Mutating an antibody Fv against a DUF4259 protein

The binder covered a mostly helical surface of a DUF4259 domain-containing protein from Oxalobacteraceae, where acidic side chains lay among lysines and small nonpolar patches. Nothing was tested at the bench: all structures and changes in binding described here are a model's predictions.

Target sequence: MRKPIILLALLFFSKLTWAGAWGANAFENDDALDWLSVCTKVQGSDAVSDALNAVLKSEFVEVDVGAAGIAAAEIVAAKRGQPSSELPEDARTCIARLHKVESLAARARTVVQKVMNPKTSELAAEWANNGSKAWQASLADLAKRLAR

Starting Fv: VH: DVQLQESGPSLVKPSQTLSLTCSVTGDSITSHSQSWIRKFPGNRLEYMGFVSIGGHTQYNPSLKSRISITRDTSKNQYYLDLNSVTTEDTATYYCANRAPYYWGQGTLVTVSA VL: DIVLTQSPATLSVTPGNSVSLSCRASQSVFNFLHWYQQKSHESPRLLIKYSSISDSGIPSRFSGSGSGTDFTLSINSVETEDFGMYFCQQSLMRPHTFGGGTKLEIK

Backbone model:
Amino acid sequence: MRKPIILLALLFFSKLTWAGAWGANAFENDDALDWLSVCTKVQGSDAVSDALNAVLKSEFVEVDVGAAGIAAAEIVAAKRGQPSSELPEDARTCIARLHKVESLAARARTVVQKVMNPKTSELAAEWANNGSKAWQASLADLAKRLAR
Amino acid sequence: DVQLQESGPSLVKPSQTLSLTCSVTGDSITSHSQSWIRKFPGNRLEYMGFVSIGGHTQYNPSLKSRISITRDTSKNQYYLDLNSVTTEDTATYYCANRAPYYWGQGTLVTVSA
Amino acid sequence: DIVLTQSPATLSVTPGNSVSLSCRASQSVFNFLHWYQQKSHESPRLLIKYSSISDSGIPSRFSGSGSGTDFTLSINSVETEDFGMYFCQQSLMRPHTFGGGTKLEIK
């Protein structure tokens, strides 16, 4: 009854995506894109520090808090001259409006480490259940870029 | 689209256990945390607790050891057990997917002799 | 627990006029503050997520603003279908908590 292309696309997404995610990179999920909308609006620098601090304040990081923290950490890396090759156009809008977020690199690295740890992060526990090699590699690369 | 449907008794006697089921369709059963929320007469909403994607539970301290949330991933269902109910547990009970929440239709449970 | 205080408790408005609803948090929730509408005999409906982002399908007359502890839901040109209860909710820390609600009613 329904077109085979639609069914095939849905099957492909269900094997690669979960919880509003369609890939392992920082902005390939709904929660990161929702946060990015906030970053592009008013006081983008506050949005960056707030996303990082929300992760640090959390005893167990929920998926949306973790995704926003990782997105904010990517913005910090980009502002420091170490952008991901996978940045969406709206991320460039956010970056262009930012001031003085480069000093957050150490905090962003701590956030990445906390989000990667399944003992402290729901997002890490989710990826561990779904085979997360690409996701772990993406976050390890981000942590490396934040150290430069 | 995700749909959530609560089911269970509408009347429970004091001191008994209130048991409800949330049936979820349209999404993977392990894709998001699942919560129970209730609305008292007078419009006060109370978060009761959740089960995380990985199966971790956390409960509102106001309910302490009276509450249990479990799930059956093979049936795509989540369950609420609330022990030792009183008339003060009369409320509309909602299951909810994610935070921010997407809500089921709700089921009114009355606790009375 | 983070306490959310909504004001006013009741707001009477003539359709076509604009209103603002307030939610104040007892400590910062950053932007992890959401707004729901609940009409009689219906379940809550997500309107605004993360303080300022409209959920899919929400009319543009609804908007949200604020961060930290002070948040506002604005309804421009209230329509008759908008009457009902409005709740704010924080998701930064468990237990998640809700405001006491604002009832929007016809004047």

Heavy-chain residues carry the prefix H:, light-chain residues L:, and target residues none. Numbering is sequential along each chain and follows no antibody scheme.

At the start, CDR-L1 lay against D50, N53, A54, K57 and V65. CDR-L2 and the adjacent framework met D34, S37, V38, K41 and D64, while CDR-L3 reached A54, K57 and E62. The heavy chain touched E122 and E126 through CDR-H2. Each trial was compared with the parent sequence, meaning the best design up to that point.

Trial 1. H:P100->V, in CDR-H3, lowered computed binding. Neither the proline nor the valine made a steady contact with the target, so the interface offered no direct explanation. Proline restricts the backbone and may have helped hold the loop in shape. The parent sequence was kept.

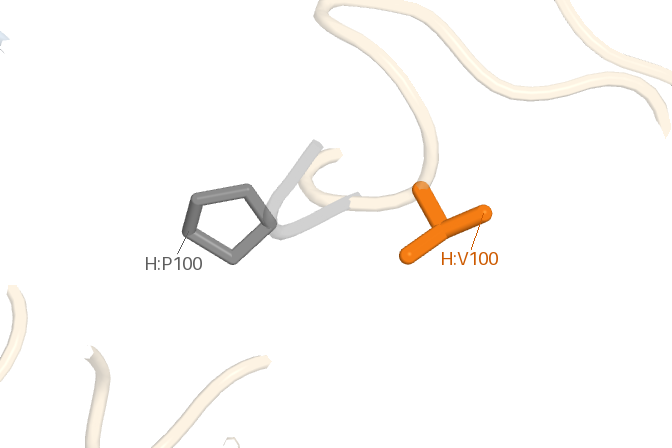
H:P100->V, with the old binder laid onto the new pose and the old side chain in gray, the new in orange; target residues, blue in the close-ups, were too distant to draw here. These views use one predicted model apiece and draw its polar contacts as dashes; some don't hold up in repeat predictions, and the text doesn't count them.

Trial 2. With H:R98->S, also in CDR-H3, computed binding went up. Neither residue had a lasting contact with the target, and elsewhere L:I53 lost its packing against S37, so the contacts did not account for the gain. Removing a long, charged side chain may have let the loops settle differently. The mutation entered the parent sequence.

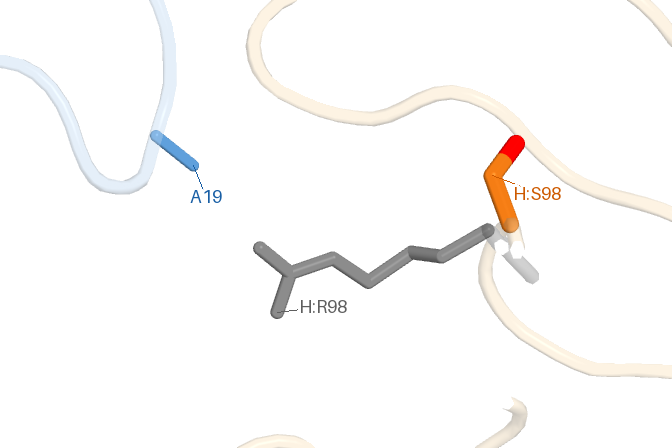
H:R98->S, shown with target residue A19.

Trial 3. H:S31->Y in CDR-H1, L:S28->Y in CDR-L1 and the framework mutation L:K49->P were made together, and computed binding fell sharply. The variant could not be placed on the target with confidence. In the parent sequence, the two serines had hydrogen-bonded through their backbones to A19 and K57, respectively, and L:K49 had formed a salt bridge with D34. Proline could not supply that charge, and the tyrosines may have crowded close backbone approaches, but the effects could not be separated. All three were discarded.

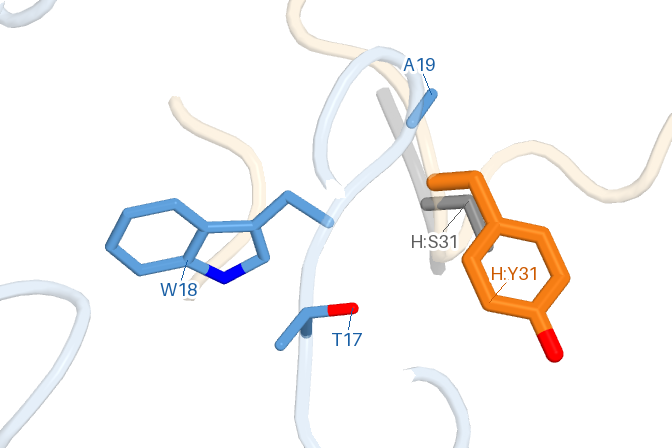
H:S31->Y near T17, W18 and A19, with the variant laid onto the parent's pose.

Trial 4. L:Y50->A, in CDR-L2, brought a large drop in computed binding. The tyrosine had packed against D34 and D64 and hydrogen-bonded to D64, whereas alanine only grazed V38. The pose shifted, and the heavy chain lost both the packing of H:I53 on W18 and the backbone hydrogen bond from H:G54 to E126. A ring bearing a hydroxyl donor apparently suited this acidic spot and helped position the whole Fv. The tyrosine stayed.

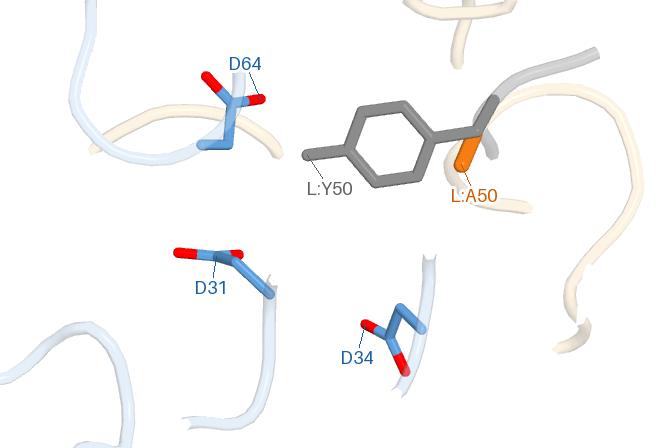
L:Y50->A among D31, D34 and D64.

Trial 5. L:I53->Q, further along CDR-L2, sent computed binding far down. Isoleucine had rested against D34 and V38; with glutamine, no reliable pose emerged. A polar amide was probably a poor replacement for hydrocarbon against the nonpolar side chain of V38. The parent sequence stood.

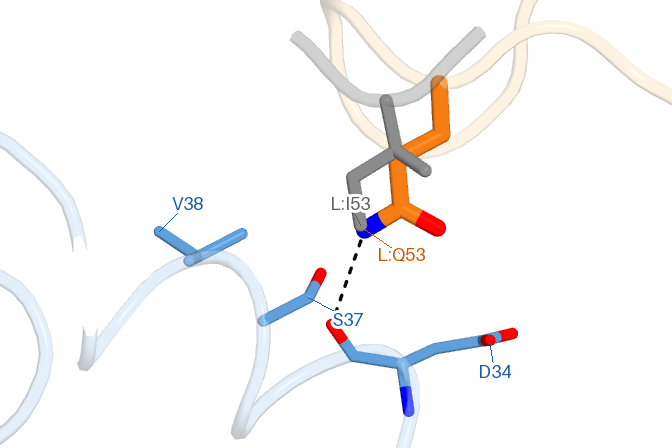
L:I53->Q beside D34, S37 and V38.

Trial 6. On the heavy chain, H:I53->L in CDR-H2 left computed binding about where it was. Leucine preserved the isoleucine's packing on W18 and also reached E126. Either aliphatic shape seemed adequate against the tryptophan, and the added contact brought no clear benefit. Isoleucine was retained.

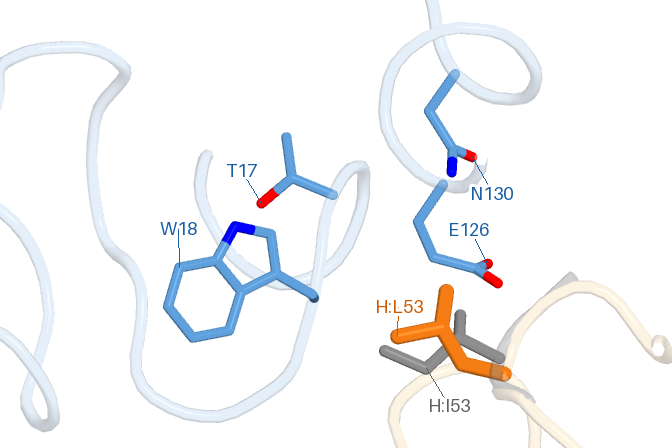
H:I53->L with T17, W18, E126 and N130.

Trial 7. Combining L:F32->G, L:Y50->R and L:L92->P, one in each light-chain CDR, cut computed binding steeply. No dependable pose was found. L:F32 had covered A54, D64 and V65, L:Y50 had engaged D34 and D64, and L:L92 had lain against A54 and K57. The set removed much of the light chain's packing surface, and any attraction between arginine and the aspartates evidently did not compensate. No single mutation could be blamed, and none was kept.

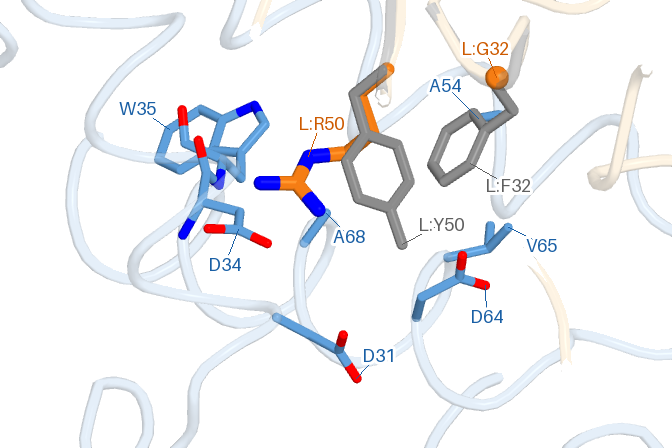
L:Y50->R and L:F32->G near D34, A54, D64 and V65, with the variant laid onto the parent's pose.

Trial 8. H:S52->N, in CDR-H2, made little difference to computed binding. Serine had hydrogen-bonded to E126, while asparagine merely packed against it, and the backbone bond from H:G54 to E126 also disappeared. These bonds therefore looked dispensable, or were offset by the new packing. The parent sequence kept its serine.

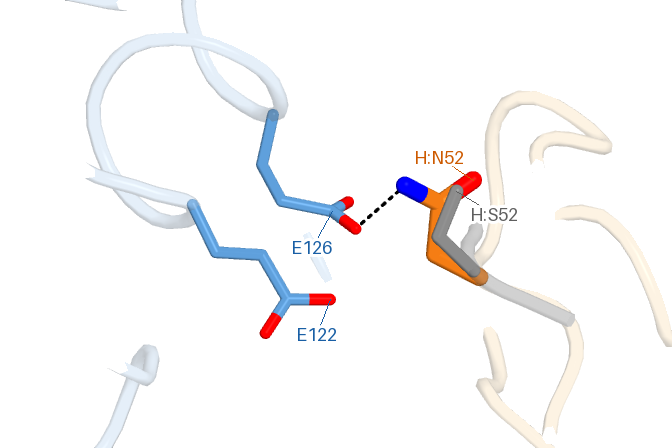
H:S52->N next to E122 and E126.

Trial 9. After L:R94->Y in CDR-L3, computed binding went down. Arginine had packed against E62 and formed salt bridges with E62 and E122. Tyrosine still packed against E62 and hydrogen-bonded to it, but no longer engaged E122. A neutral hydroxyl seemed a weaker partner for these glutamates than a positive charge able to span them. The mutation was dropped.

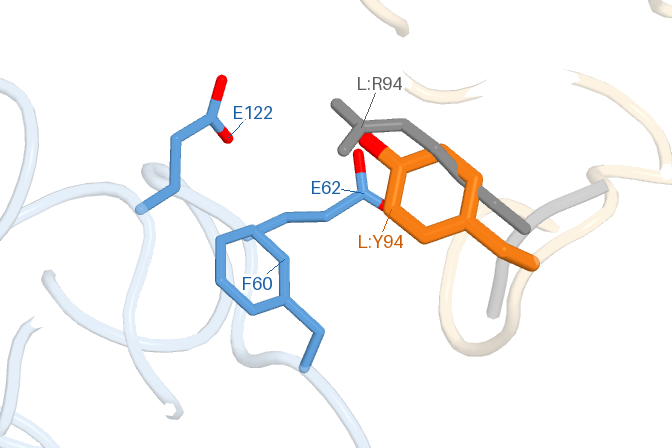
L:R94->Y with F60, E62 and E122.

Trial 10. L:I53->L, in CDR-L2, raised computed binding. Leucine kept the isoleucine's contacts with D34 and V38 and added packing against S37. Taken with the glutamine of trial 5, this suggested a preference for a nonpolar side chain, with leucine's branch, farther from the backbone, fitting the helix surface better. This variant became the parent sequence.

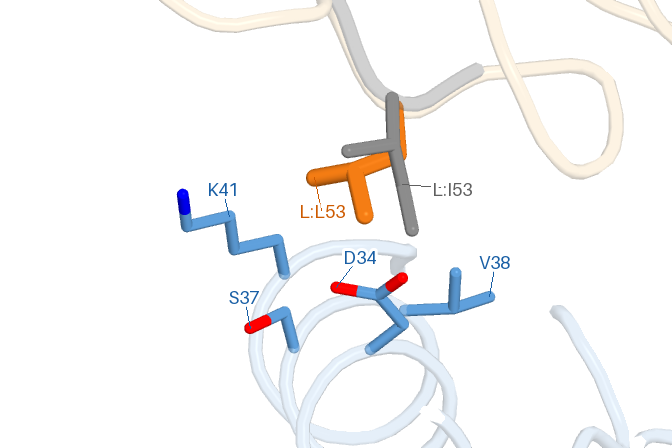
L:I53->L against D34, S37, V38 and K41.

Trial 11. H:H32->E, in CDR-H1, left computed binding essentially level. Neither histidine nor glutamate touched the target consistently, which may be why the added negative charge was tolerated near so acidic a protein. The parent sequence did not change.

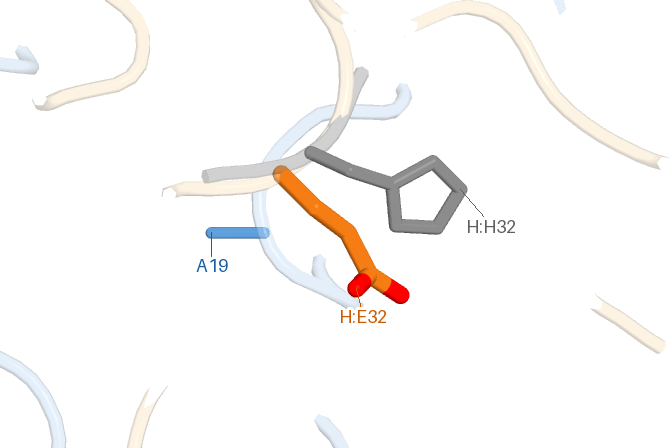
H:H32->E, shown with A19.

Trial 12. When H:H32->E was joined by H:S52->N and H:I53->E, computed binding went down heavily. The model gave no trustworthy pose. The histidine had made no steady contact, H:S52 had hydrogen-bonded to E126, and H:I53 had packed on W18. Since the first two mutations had each been neutral alone, suspicion fell on H:I53->E, which replaced a nonpolar partner for W18 with a carboxylate near E126. It was never tried alone, however, and the combination could have been responsible. The set was rejected.

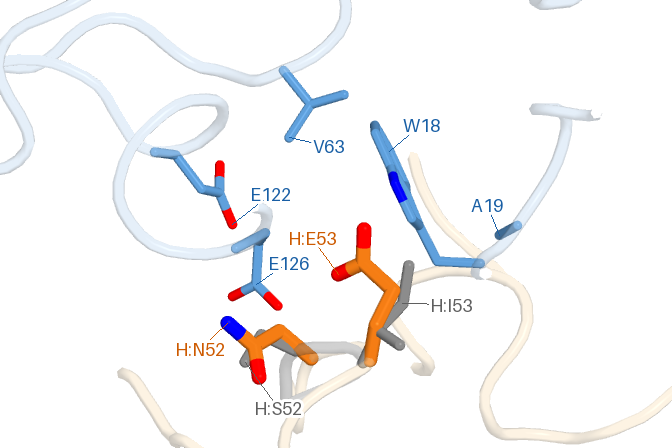
H:I53->E and H:S52->N near W18, A19, E122 and E126, with the variant laid onto the parent's pose.

Trial 13. H:H32->E, H:A99->S in CDR-H3 and L:S52->I in CDR-L2 together moved computed binding up. The new glutamate just brushed A19, and H:S99 touched D64 as lightly as alanine had. The clearest change was in CDR-L2: serine had only skimmed V38 and V42, whereas isoleucine packed against V38 and K41, and neighbouring L:L53 now reached K41 too. Better nonpolar cover of the valine and the lysine's hydrocarbon stem was a plausible cause, although L:S52->I was not isolated. All three mutations were carried forward.

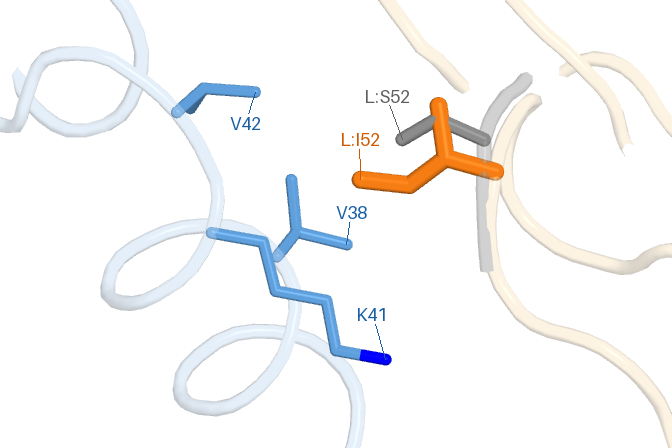
L:S52->I with V38, K41 and V42.

Trial 14. H:I53->Y and H:G54->N in CDR-H2, with L:F30->Y in CDR-L1, produced no appreciable change in computed binding. H:Y53 stayed on W18, gave up A19 and hydrogen-bonded to N130. Where glycine had offered only a backbone bond to E126, H:N54 hydrogen-bonded to E126 and N130 and packed against E126 and N129. L:Y30 reproduced the phenylalanine's contacts with D50, N53, A54 and K57. The new polar bonds may only have repaid the cost of displacing water. The parent sequence was retained.

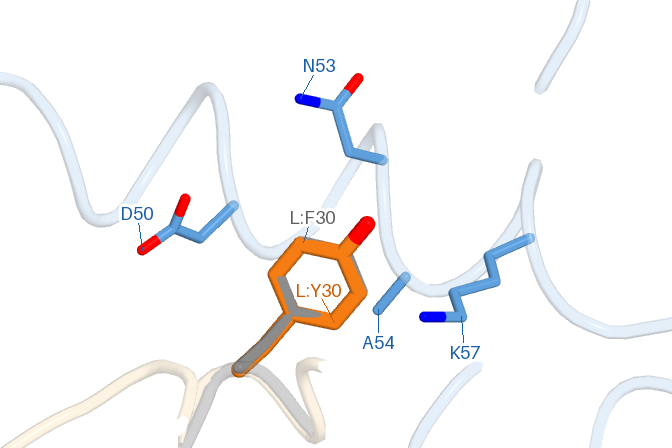
L:F30->Y over D50, N53, A54 and K57.

Trial 15. The light-chain combination L:F30->Y, L:Y50->W and L:R94->Y reduced computed binding greatly. L:Y30 held D50 and A54 but lost N53 and K57. Tryptophan kept the packing on D34 and D64 and extended it to W35 and A68, yet lacked the tyrosine's hydrogen bond to D64. L:Y94 replaced the salt bridges to E62 and E122 with a hydrogen bond to E62. That mutation had been unfavorable alone in trial 9 and probably contributed, though the share of each was unresolved. None was adopted.

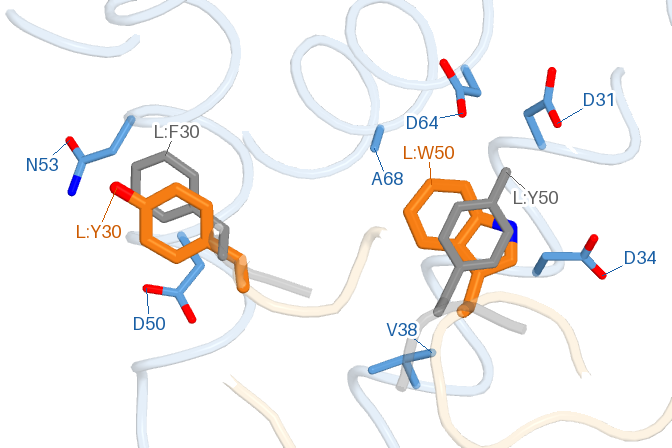
L:Y50->W and L:F30->Y with D34, D50, N53, D64 and A68.

The best design overall came from trial 13 and carried H:H32->E, H:R98->S, H:A99->S, L:S52->I and L:I53->L. Its computed binding was far above that of the starting Fv, and its interface was predicted with confidence.

Final Fv: VH: DVQLQESGPSLVKPSQTLSLTCSVTGDSITSESQSWIRKFPGNRLEYMGFVSIGGHTQYNPSLKSRISITRDTSKNQYYLDLNSVTTEDTATYYCANSSPYYWGQGTLVTVSA VL: DIVLTQSPATLSVTPGNSVSLSCRASQSVFNFLHWYQQKSHESPRLLIKYSILSDSGIPSRFSGSGSGTDFTLSINSVETEDFGMYFCQQSLMRPHTFGGGTKLEIK

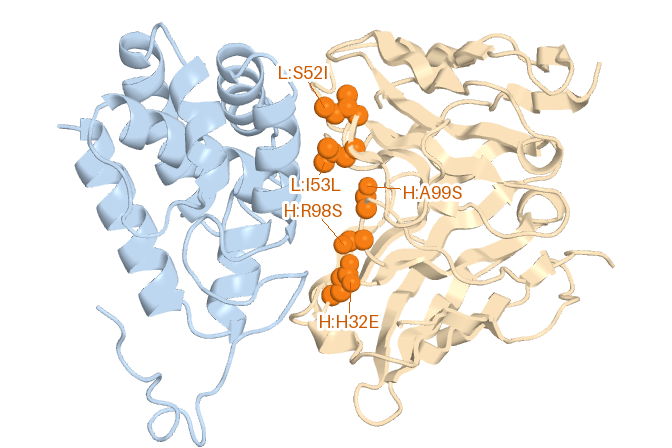
The final complex, with the target in pale blue, the binder in pale orange and side chains that differ from the start as orange spheres.

The predictions favored an interface carried mainly by the light chain: tyrosine at L:50 to pack between D34 and D64 and hydrogen-bond to D64, arginine at L:94 for E62 and E122, and leucine at L:53 against the helix around V38. Isoleucine at L:52 extended that nonpolar patch, though its support came from a combined trial. The best design also kept L:K49 opposite D34, and L:F30, L:F32 and L:L92 around A54, none of which was mutated alone. On the heavy chain, the model preferred serine to arginine at H:98 and proline to valine at H:100, and it accepted isoleucine or leucine at H:53 against W18. Extra hydrogen bonds around E126 and N130 brought no evident gain. The predictions argued against shrinking L:Y50, placing a polar amide at L:53 or removing the charge at L:94 and, less certainly, against an acid at H:53 or proline and glycine at light-chain contact positions.